# Reading an antibody interface on molybdopterin converting factor

The antibody fragment described here covered a surface formed largely by beta strands on subunit 1 of molybdopterin converting factor from Bacillota. Its heavy chain lay over a polar stretch bearing lysines, arginines, a glutamate and a tyrosine, while its light chain reached across a neighbouring patch of phenylalanine, isoleucine and leucine.

Target sequence: MSDIKVEVRLFAYLRENRGKVLYTNADTIRKVLDELKISDEDAHIILLNGHDADREHSLKDGDVLSIFPQVGGG

Starting antibody sequences: VH: EVQLVESGGGLVQPGKSLKLSCEASGFTFSSYSMHWVRQAPGRGLESVAYISNDGSITKYADAVKGRFTVSRDNAKNLLFLQMNILKSEDTAMYYCARDDTDGTYWGQGTMVTVSS VL: DIQMTQSPSSLPASLGDRVTINCQASQDIINAVNWYQQKPGKAPKLLIYYADNLADGVPSRFSGSGSGRDSSFTISSLESEDIGSYYCQQDLLSFWTFGPGTKLEIK

The two are predicted to dock like this:
Amino acid sequence: MSDIKVEVRLFAYLRENRGKVLYTNADTIRKVLDELKISDEDAHIILLNGHDADREHSLKDGDVLSIFPQVGGG
Amino acid sequence: EVQLVESGGGLVQPGKSLKLSCEASGFTFSSYSMHWVRQAPGRGLESVAYISNDGSITKYADAVKGRFTVSRDNAKNLLFLQMNILKSEDTAMYYCARDDTDGTYWGQGTMVTVSS
Amino acid sequence: DIQMTQSPSSLPASLGDRVTINCQASQDIINAVNWYQQKPGKAPKLLIYYADNLADGVPSRFSGSGSGRDSSFTISSLESEDIGSYYCQQDLLSFWTFGPGTKLEIK
Repeated sequence: MSDIKVEVRLFAYLRENRGKVLYTNADTIRKVLDELKISDEDAHIILLNGHDADREHSLKDGDVLSIFPQVGGG
Repeated sequence: EVQLVESGGGLVQPGKSLKLSCEASGFTFSSYSMHWVRQAPGRGLESVAYISNDGSITKYADAVKGRFTVSRDNAKNLLFLQMNILKSEDTAMYYCARDDTDGTYWGQGTMVTVSS
Repeated sequence: DIQMTQSPSSLPASLGDRVTINCQASQDIINAVNWYQQKPGKAPKLLIYYADNLADGVPSRFSGSGSGRDSSFTISSLESEDIGSYYCQQDLLSFWTFGPGTKLEIK
């Protein structure tokens, strides 16, 4: 369907069973989270090409999405 | 054991071309993005190129855009850097590096000297 | 592009000293900073990843911290084998950028 390719960079425990770097054809950040089964709580900080982004933001070919969980607090 | 071995460096004249290779072993090469990083004599580290695991996404330093091309052959576990229109400022040790979940792995480097 | 700056550029120190090197990114990189040691004639070696994680086999005298734009790297008690250059590197984006380096010398 979409021919886009998005690089997803995962941090901390989000890498468990997923890896550090993934590739997807998803065309919104929400779809990426759904595909990877990452909850909104676990996706604490989301950067699109290094800048804060809304979870409903659209994605285009070559985009880099970085996802950080909240670390600490147990 | 993860190993990366660069080759193809040498002495070349300005304006000429050179192709570097990096042979990977000890891991599933096609699962990892790869980097070329260079270091001019007495200088710091400079990223040159990035290539995604399947080769579909590439990125370059501004200084080499339009002159260098990174590519990979996942069936042969090879990473390449085609360097065209070489300039004296391209003189450097060239390293290939694997990005990893908990670290990076680097080759020993191959030296490129661009001089008349 | 995310630019990385690093201070000091040269750091003479005595054995047993506590040594600190600072790095600053041009934008918020959260904790996506790595630190490398490079000894003369050798490839860079990863010491610290994601601000404060010690790479496998790296002595515990090495440590790091960082959040936002600012990060630091510390050797708690300098040993003669620590001579070399140290680089910070952002790992937020797929295209890496490095700090200009700090040359650590025993005075």

All structures and binding effects below were predicted by a model, and none was measured in an experiment. Antibody residues carry H: for the heavy chain or L: for the light, and residues without a prefix belong to the target. Numbering runs sequentially along each chain. Each mutant was built on and compared with the baseline, the best design up to that point.

## The heavy-chain edge and the hydrophobic patch

The first mutant had phenylalanine in place of H:Ser33, a CDR-H1 residue that only grazed Tyr23. The model suggested that this left affinity far lower than before. The antibody could no longer be placed reliably on the target, perhaps because the ring needed more room than the serine's site offered.

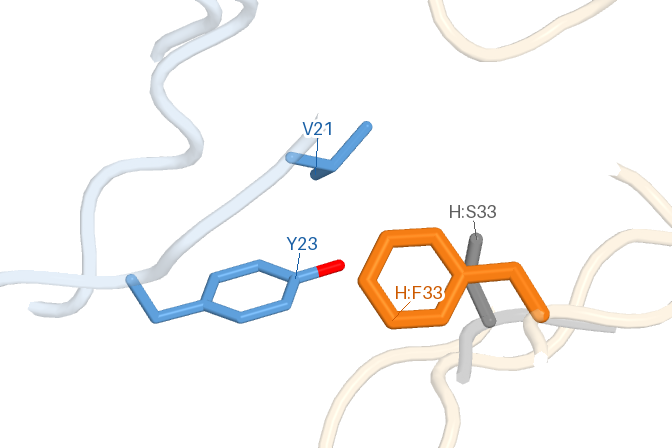
Phenylalanine in place of H:Ser33 near Val21 and Tyr23, with the old side chain gray, the new one orange and target residues blue. Throughout, dashed lines are the polar contacts of just the one model drawn; some don't hold up in repeat predictions, and the text doesn't count them.

Next came arginine in place of L:Ile30 with proline in place of L:Leu92. The isoleucine had rested against Ile45 and Phe68, and the leucine against Leu47 and Phe68, its backbone hydrogen-bonding to Arg9 and Ser66. The pair was a large predicted loss for binding and gave no dependable structure. Arginine brings charge to a greasy patch, and proline restricts the backbone and removes its amide hydrogen, so either could have been responsible.

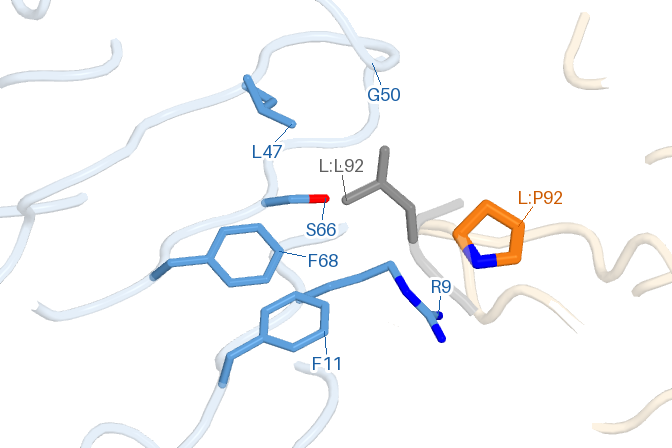
Proline in place of L:Leu92, laid onto the earlier design's pose, near Arg9, Leu47, Ser66 and Phe68.

Another mutant combined tyrosine in place of H:Asp100, whose backbone hydrogen-bonded to Lys20, with methionine in place of L:Ile30, the neighbour of Ile45 and Phe68. In our computational screen, it was predicted to weaken binding greatly. Its position on the target was uncertain, so the contacts could not show which swap mattered.

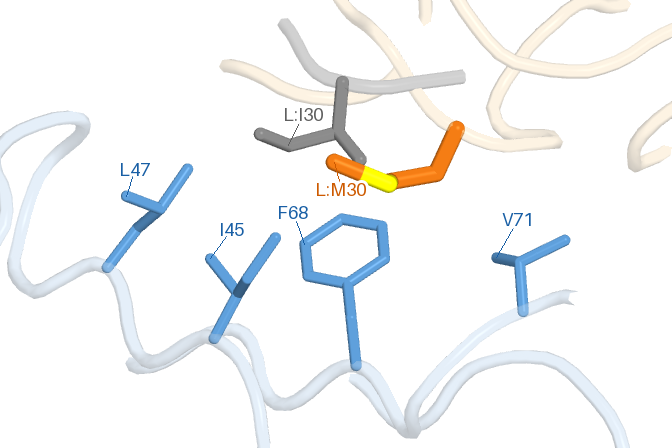
Methionine in place of L:Ile30, with Ile45, Leu47, Phe68 and Val71.

## CDR-H3 beside Arg9 and Lys20

The starting design, still the baseline, then received glutamate in place of H:Asp99 and serine in place of H:Thr101. The aspartate had formed salt bridges with Arg9 and Lys20. The threonine had leaned on Lys20 and hydrogen-bonded through its backbone to Arg15. When these swaps were introduced, what we saw was much tighter predicted binding, and both passed into the new baseline.

H:Glu99 kept both salt bridges and also packed against Lys20 and Val21, while H:Ser101 hydrogen-bonded to the Lys20 backbone. Elsewhere, packing was gained on Lys5, Ser66 and Phe68, although Arg9 lost its salt bridge to L:Asp91 and its hydrogen bond to L:Leu92, and H:Ser56 lost its bond to Lys5. Glutamate's extra methylene plausibly added reach without sacrificing charge, but neither swap could be credited alone.

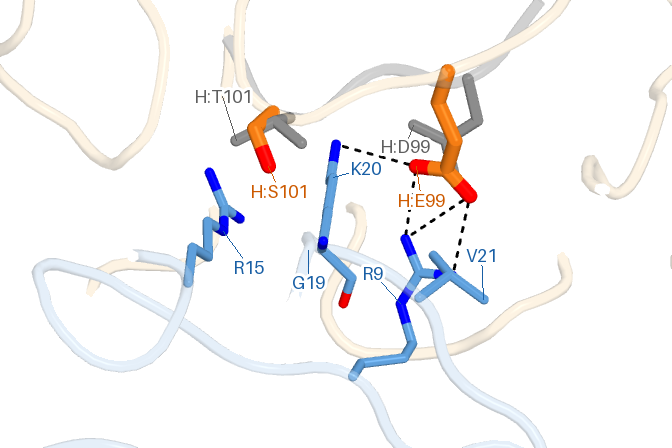
Glutamate in place of H:Asp99 and serine in place of H:Thr101, with Arg9, Arg15, Lys20 and Val21.

Methionine in place of H:Glu99 altered the residue that now bridged Arg9 and Lys20 and touched Val21. The model put affinity far below the baseline and found no convincing arrangement of the complex. Methionine has similar length but no charge, which suggested that the two basic partners needed a carboxylate.

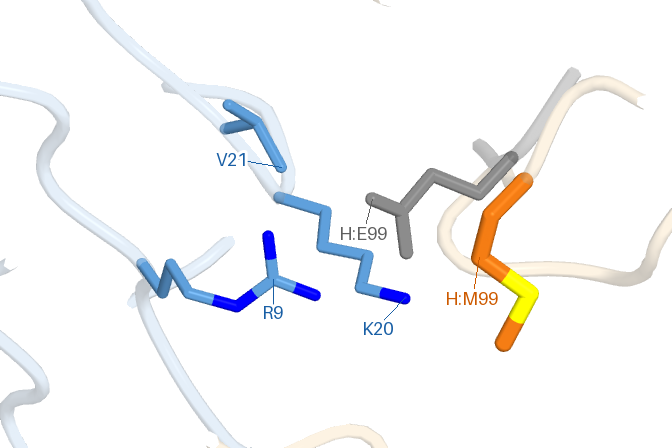
Methionine in place of H:Glu99, with Arg9, Lys20 and Val21.

## CDR-H2 across Lys5, Glu7 and Tyr23

Phenylalanine in place of H:Tyr50 changed a residue that hydrogen-bonded to Glu7 and Tyr23. This was a predicted loss for binding. The remaining ring merely brushed both partners, and H:Glu99 lost its packing on Val21. The missing hydroxyl had probably anchored the ring to this polar site.

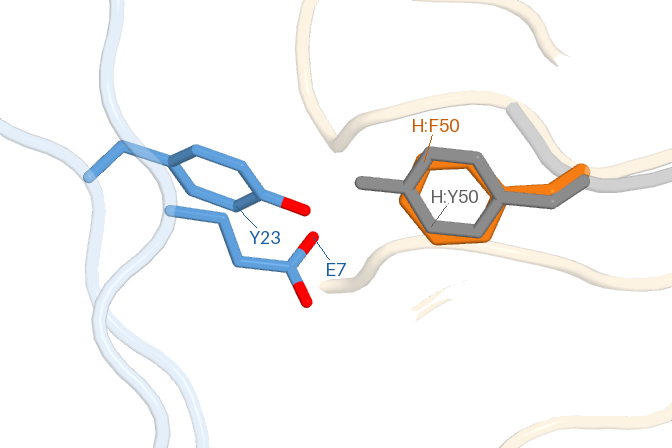
Phenylalanine in place of H:Tyr50, with Glu7 and Tyr23.

The following mutant had serine in place of H:Asp54, which lay against Lys5 and formed a salt bridge with it. Our screen predicted much weaker binding, with no trustworthy pose. A short, neutral serine was presumably a poor substitute for a charge paired with the lysine.

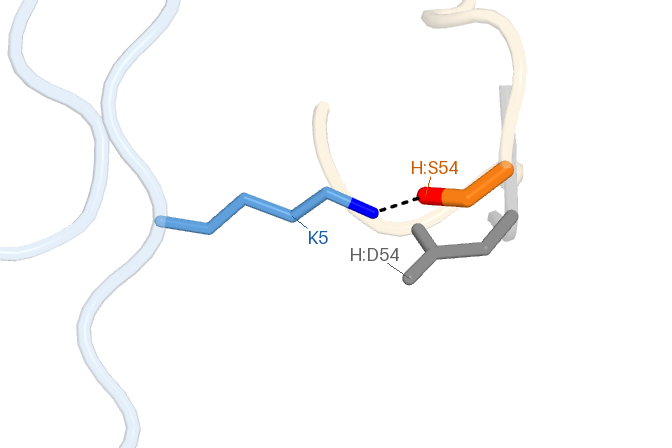
Serine in place of H:Asp54, beside Lys5.

Phenylalanine in place of H:Tyr50, the partner of Glu7 and Tyr23, then appeared alongside aspartate in place of H:Ser56, which by now scarcely reached Lys5. With both introduced, we saw far looser modelled binding. The hydrogen bonds and the Val21 packing disappeared again, and H:Asp56 found no lasting partner. The drop exceeded that for phenylalanine alone, implying an added cost from the aspartate that the contacts did not explain.

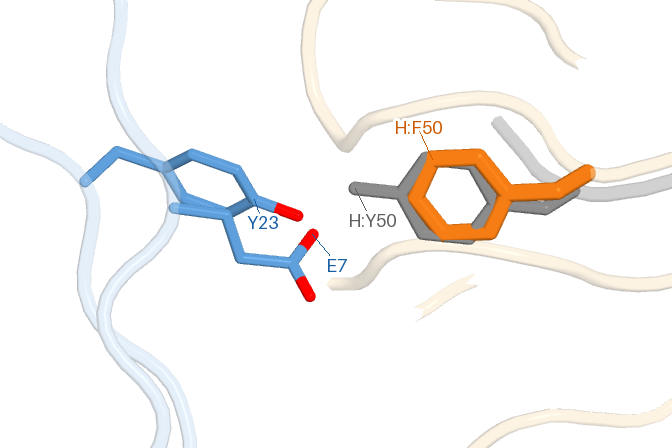
Phenylalanine in place of H:Tyr50 in the double mutant, with Glu7 and Tyr23.

## The third loop of each chain

Isoleucine in place of L:Leu93 reshaped the CDR-L3 side chain that sat against Asn49. The model suggested that affinity ended up far lower, and it could not settle on a binding arrangement. Isoleucine matches leucine in size but branches nearer the backbone, which this loop may not have accommodated.

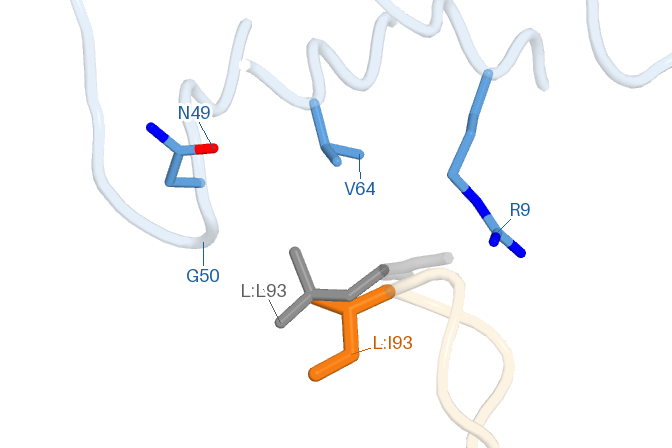
Isoleucine in place of L:Leu93, with Arg9, Asn49, Gly50 and Val64.

In CDR-H3, leucine went in place of H:Ser101, which hydrogen-bonded to the Lys20 backbone. The swap was a computed loss for binding. Leucine packed against Arg15 and Lys20, but the hydrogen bond vanished, as did the packing of H:Glu99 on Val21. Nonpolar bulk apparently did not repay the loss of a small hydroxyl-bearing side chain.

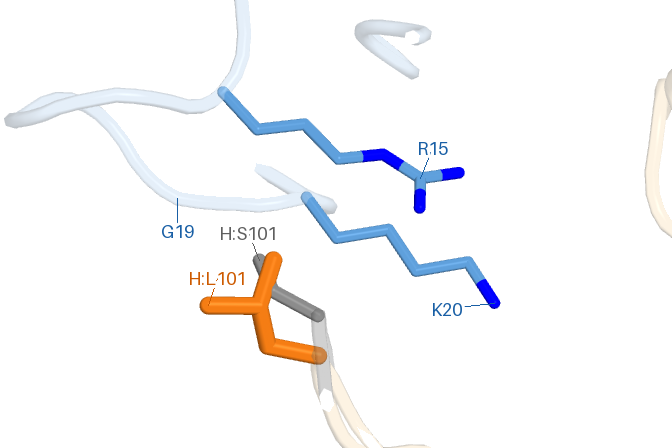
Leucine in place of H:Ser101, with Arg15, Gly19 and Lys20.

## The tip of CDR-H2

One mutant carried arginine in place of H:Ser52, which nestled against Tyr23. In the screen, it was predicted to weaken binding sharply. The arginine contacted Lys5 and Tyr23 and hydrogen-bonded to the Lys5 backbone, and H:Ser33 gained a bond to Tyr23. However, H:Tyr50 lost its bond to Tyr23, H:Ile57 its packing on Lys5, and H:Glu99 its packing on Val21. A bulky cation beside a lysine probably disturbed more than its new contacts were worth.

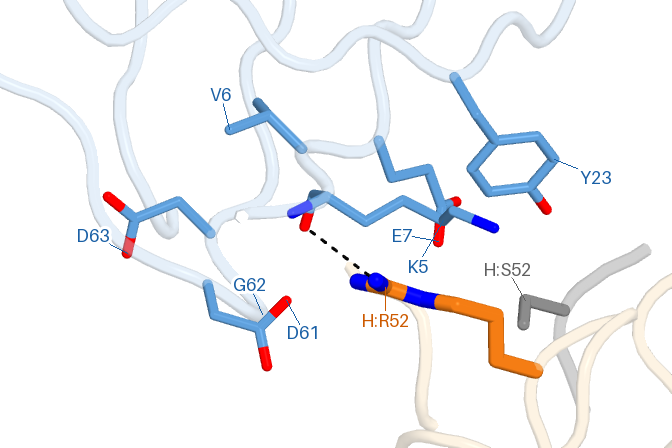
Arginine in place of H:Ser52, with target residues including Lys5, Glu7 and Tyr23.

One position along, aspartate went in place of H:Asn53, which hydrogen-bonded to Lys5 and rested on Tyr23. Once it was introduced, we saw tighter predicted binding, and it joined H:Glu99 and H:Ser101 in the baseline. The Tyr23 contact remained, and the hydrogen bond became a salt bridge. Aspartate has nearly the shape of asparagine, so it likely supplied a complementary charge without displacing its neighbours.

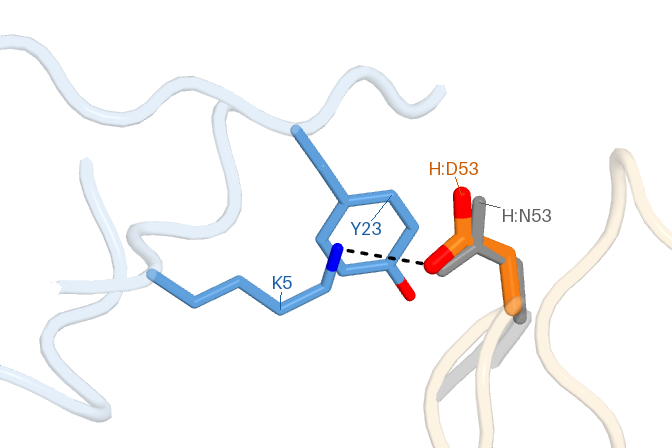
Aspartate in place of H:Asn53, with Lys5 and Tyr23.

## The light-chain loops around Phe68

Leucine in place of L:Gln27 came with serine in place of L:Leu92. The glutamine had hydrogen-bonded to the Gly50 backbone, and L:Leu92 had covered Leu47, Ser66 and Phe68. The model suggested lower affinity than before. L:Leu27 traded the hydrogen bond for packing on Gly50 and His51, while L:Ser92 kept only the backbone bond to Ser66. L:Leu93 gained contact with Val64, and L:Ile30 lost contact with Leu47. Either the missing hydrogen bond or the thinner hydrophobic cover could have explained the result.

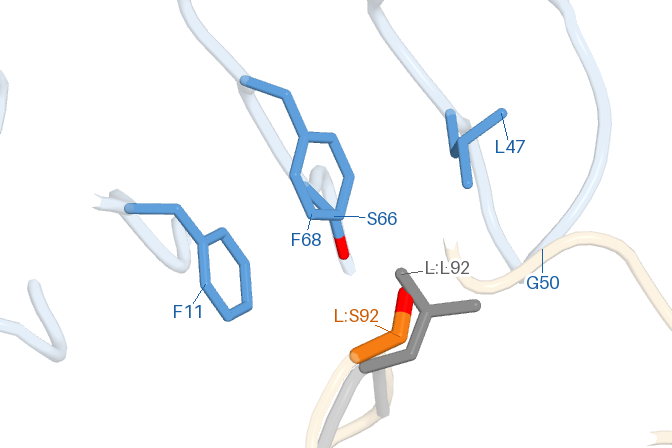
Serine in place of L:Leu92, with Phe11, Leu47, Gly50, Ser66 and Phe68.

Tyrosine in place of H:Ile57, which lay along Lys5, was paired with tryptophan in place of L:Leu92, over Leu47, Ser66 and Phe68. Together they were a large predicted loss for binding and left the pose unresolved. Either ring may have been too big for its site.

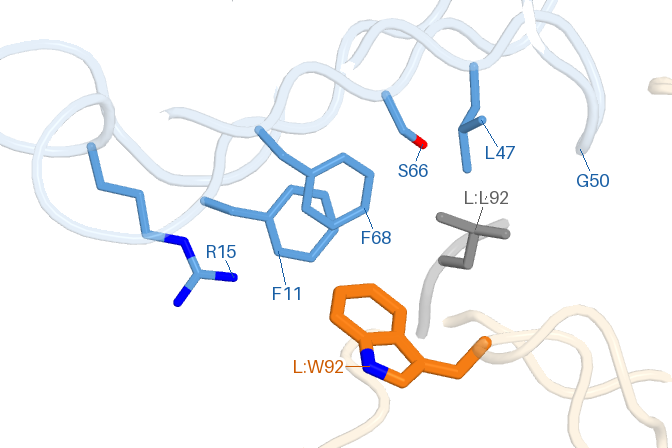
Tryptophan in place of L:Leu92, with target residues including Phe11, Leu47, Ser66 and Phe68.

Another pair put aspartate in place of H:Ser31, which had no consistent target contact, and leucine in place of L:Asn31, which just skimmed Phe68. In our screen, this was predicted to strengthen binding, and both swaps entered the baseline. H:Asp31 still lacked a steady partner, whereas L:Leu31 packed against Val71. Extending the hydrophobic contact was a plausible cause, but the aspartate could have contributed through longer-range attraction, and neither was tested alone.

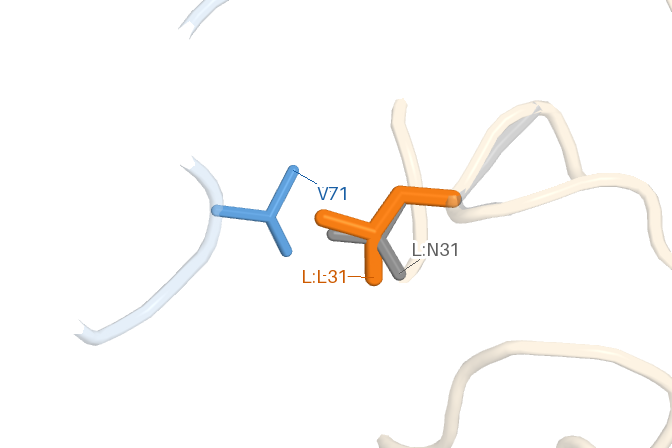
Leucine in place of L:Asn31, beside Val71.

Glutamate was then put in place of L:Leu93, the residue resting on Asn49. With it introduced, we saw far looser predicted binding and no reliable structure. Partly burying a charge may have been costly, although the isoleucine result suggested that leucine's particular shape mattered too.

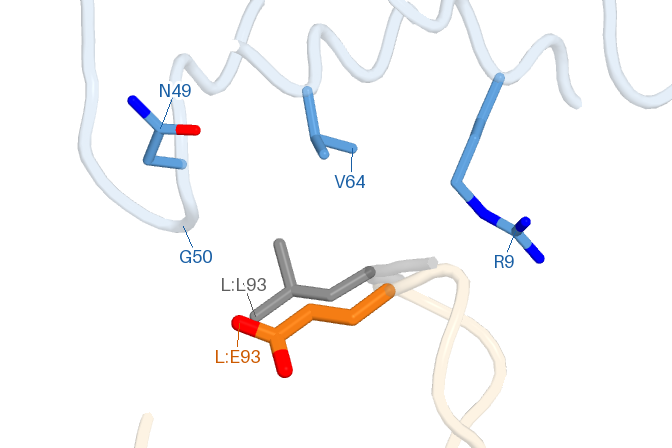
Glutamate in place of L:Leu93, with Arg9, Asn49, Gly50 and Val64.

## The whole interface

The best design overall carried H:Asp31, H:Asp53, H:Glu99, H:Ser101 and L:Leu31. It was predicted to bind far better than the start, with a confidently modelled interface.

Final antibody sequences: VH: EVQLVESGGGLVQPGKSLKLSCEASGFTFSDYSMHWVRQAPGRGLESVAYISDDGSITKYADAVKGRFTVSRDNAKNLLFLQMNILKSEDTAMYYCAREDSDGTYWGQGTMVTVSS VL: DIQMTQSPSSLPASLGDRVTINCQASQDIILAVNWYQQKPGKAPKLLIYYADNLADGVPSRFSGSGSGRDSSFTISSLESEDIGSYYCQQDLLSFWTFGPGTKLEIK

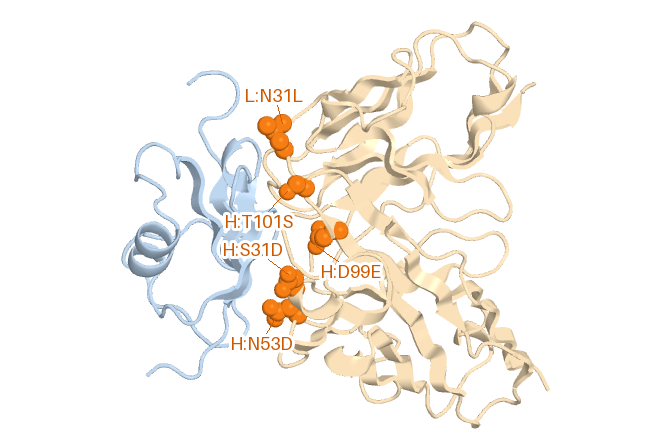
The final complex, with the target pale blue, the antibody pale orange and the side chains that differ from the start as orange spheres.

The predictions favored acids placed directly against this target's basic residues: H:Asp53 and H:Asp54 at Lys5, H:Glu99 at Arg9 and Lys20, and L:Asp91, which was never varied, at Lys20. Around them, they favored the hydroxyl of H:Tyr50 for Glu7 and Tyr23, and the small side chains of H:Ser33, H:Ser52 and H:Ser101. On the light chain, they favored aliphatic cover of the Phe68 patch by L:Ile30, L:Leu31 and L:Leu92, though that evidence came from paired swaps, and the shape of L:Leu93 against Asn49. They argued against neutralizing the heavy-chain salt bridges, enlarging those small residues, and assuming that a near match, such as isoleucine for leucine, would be harmless.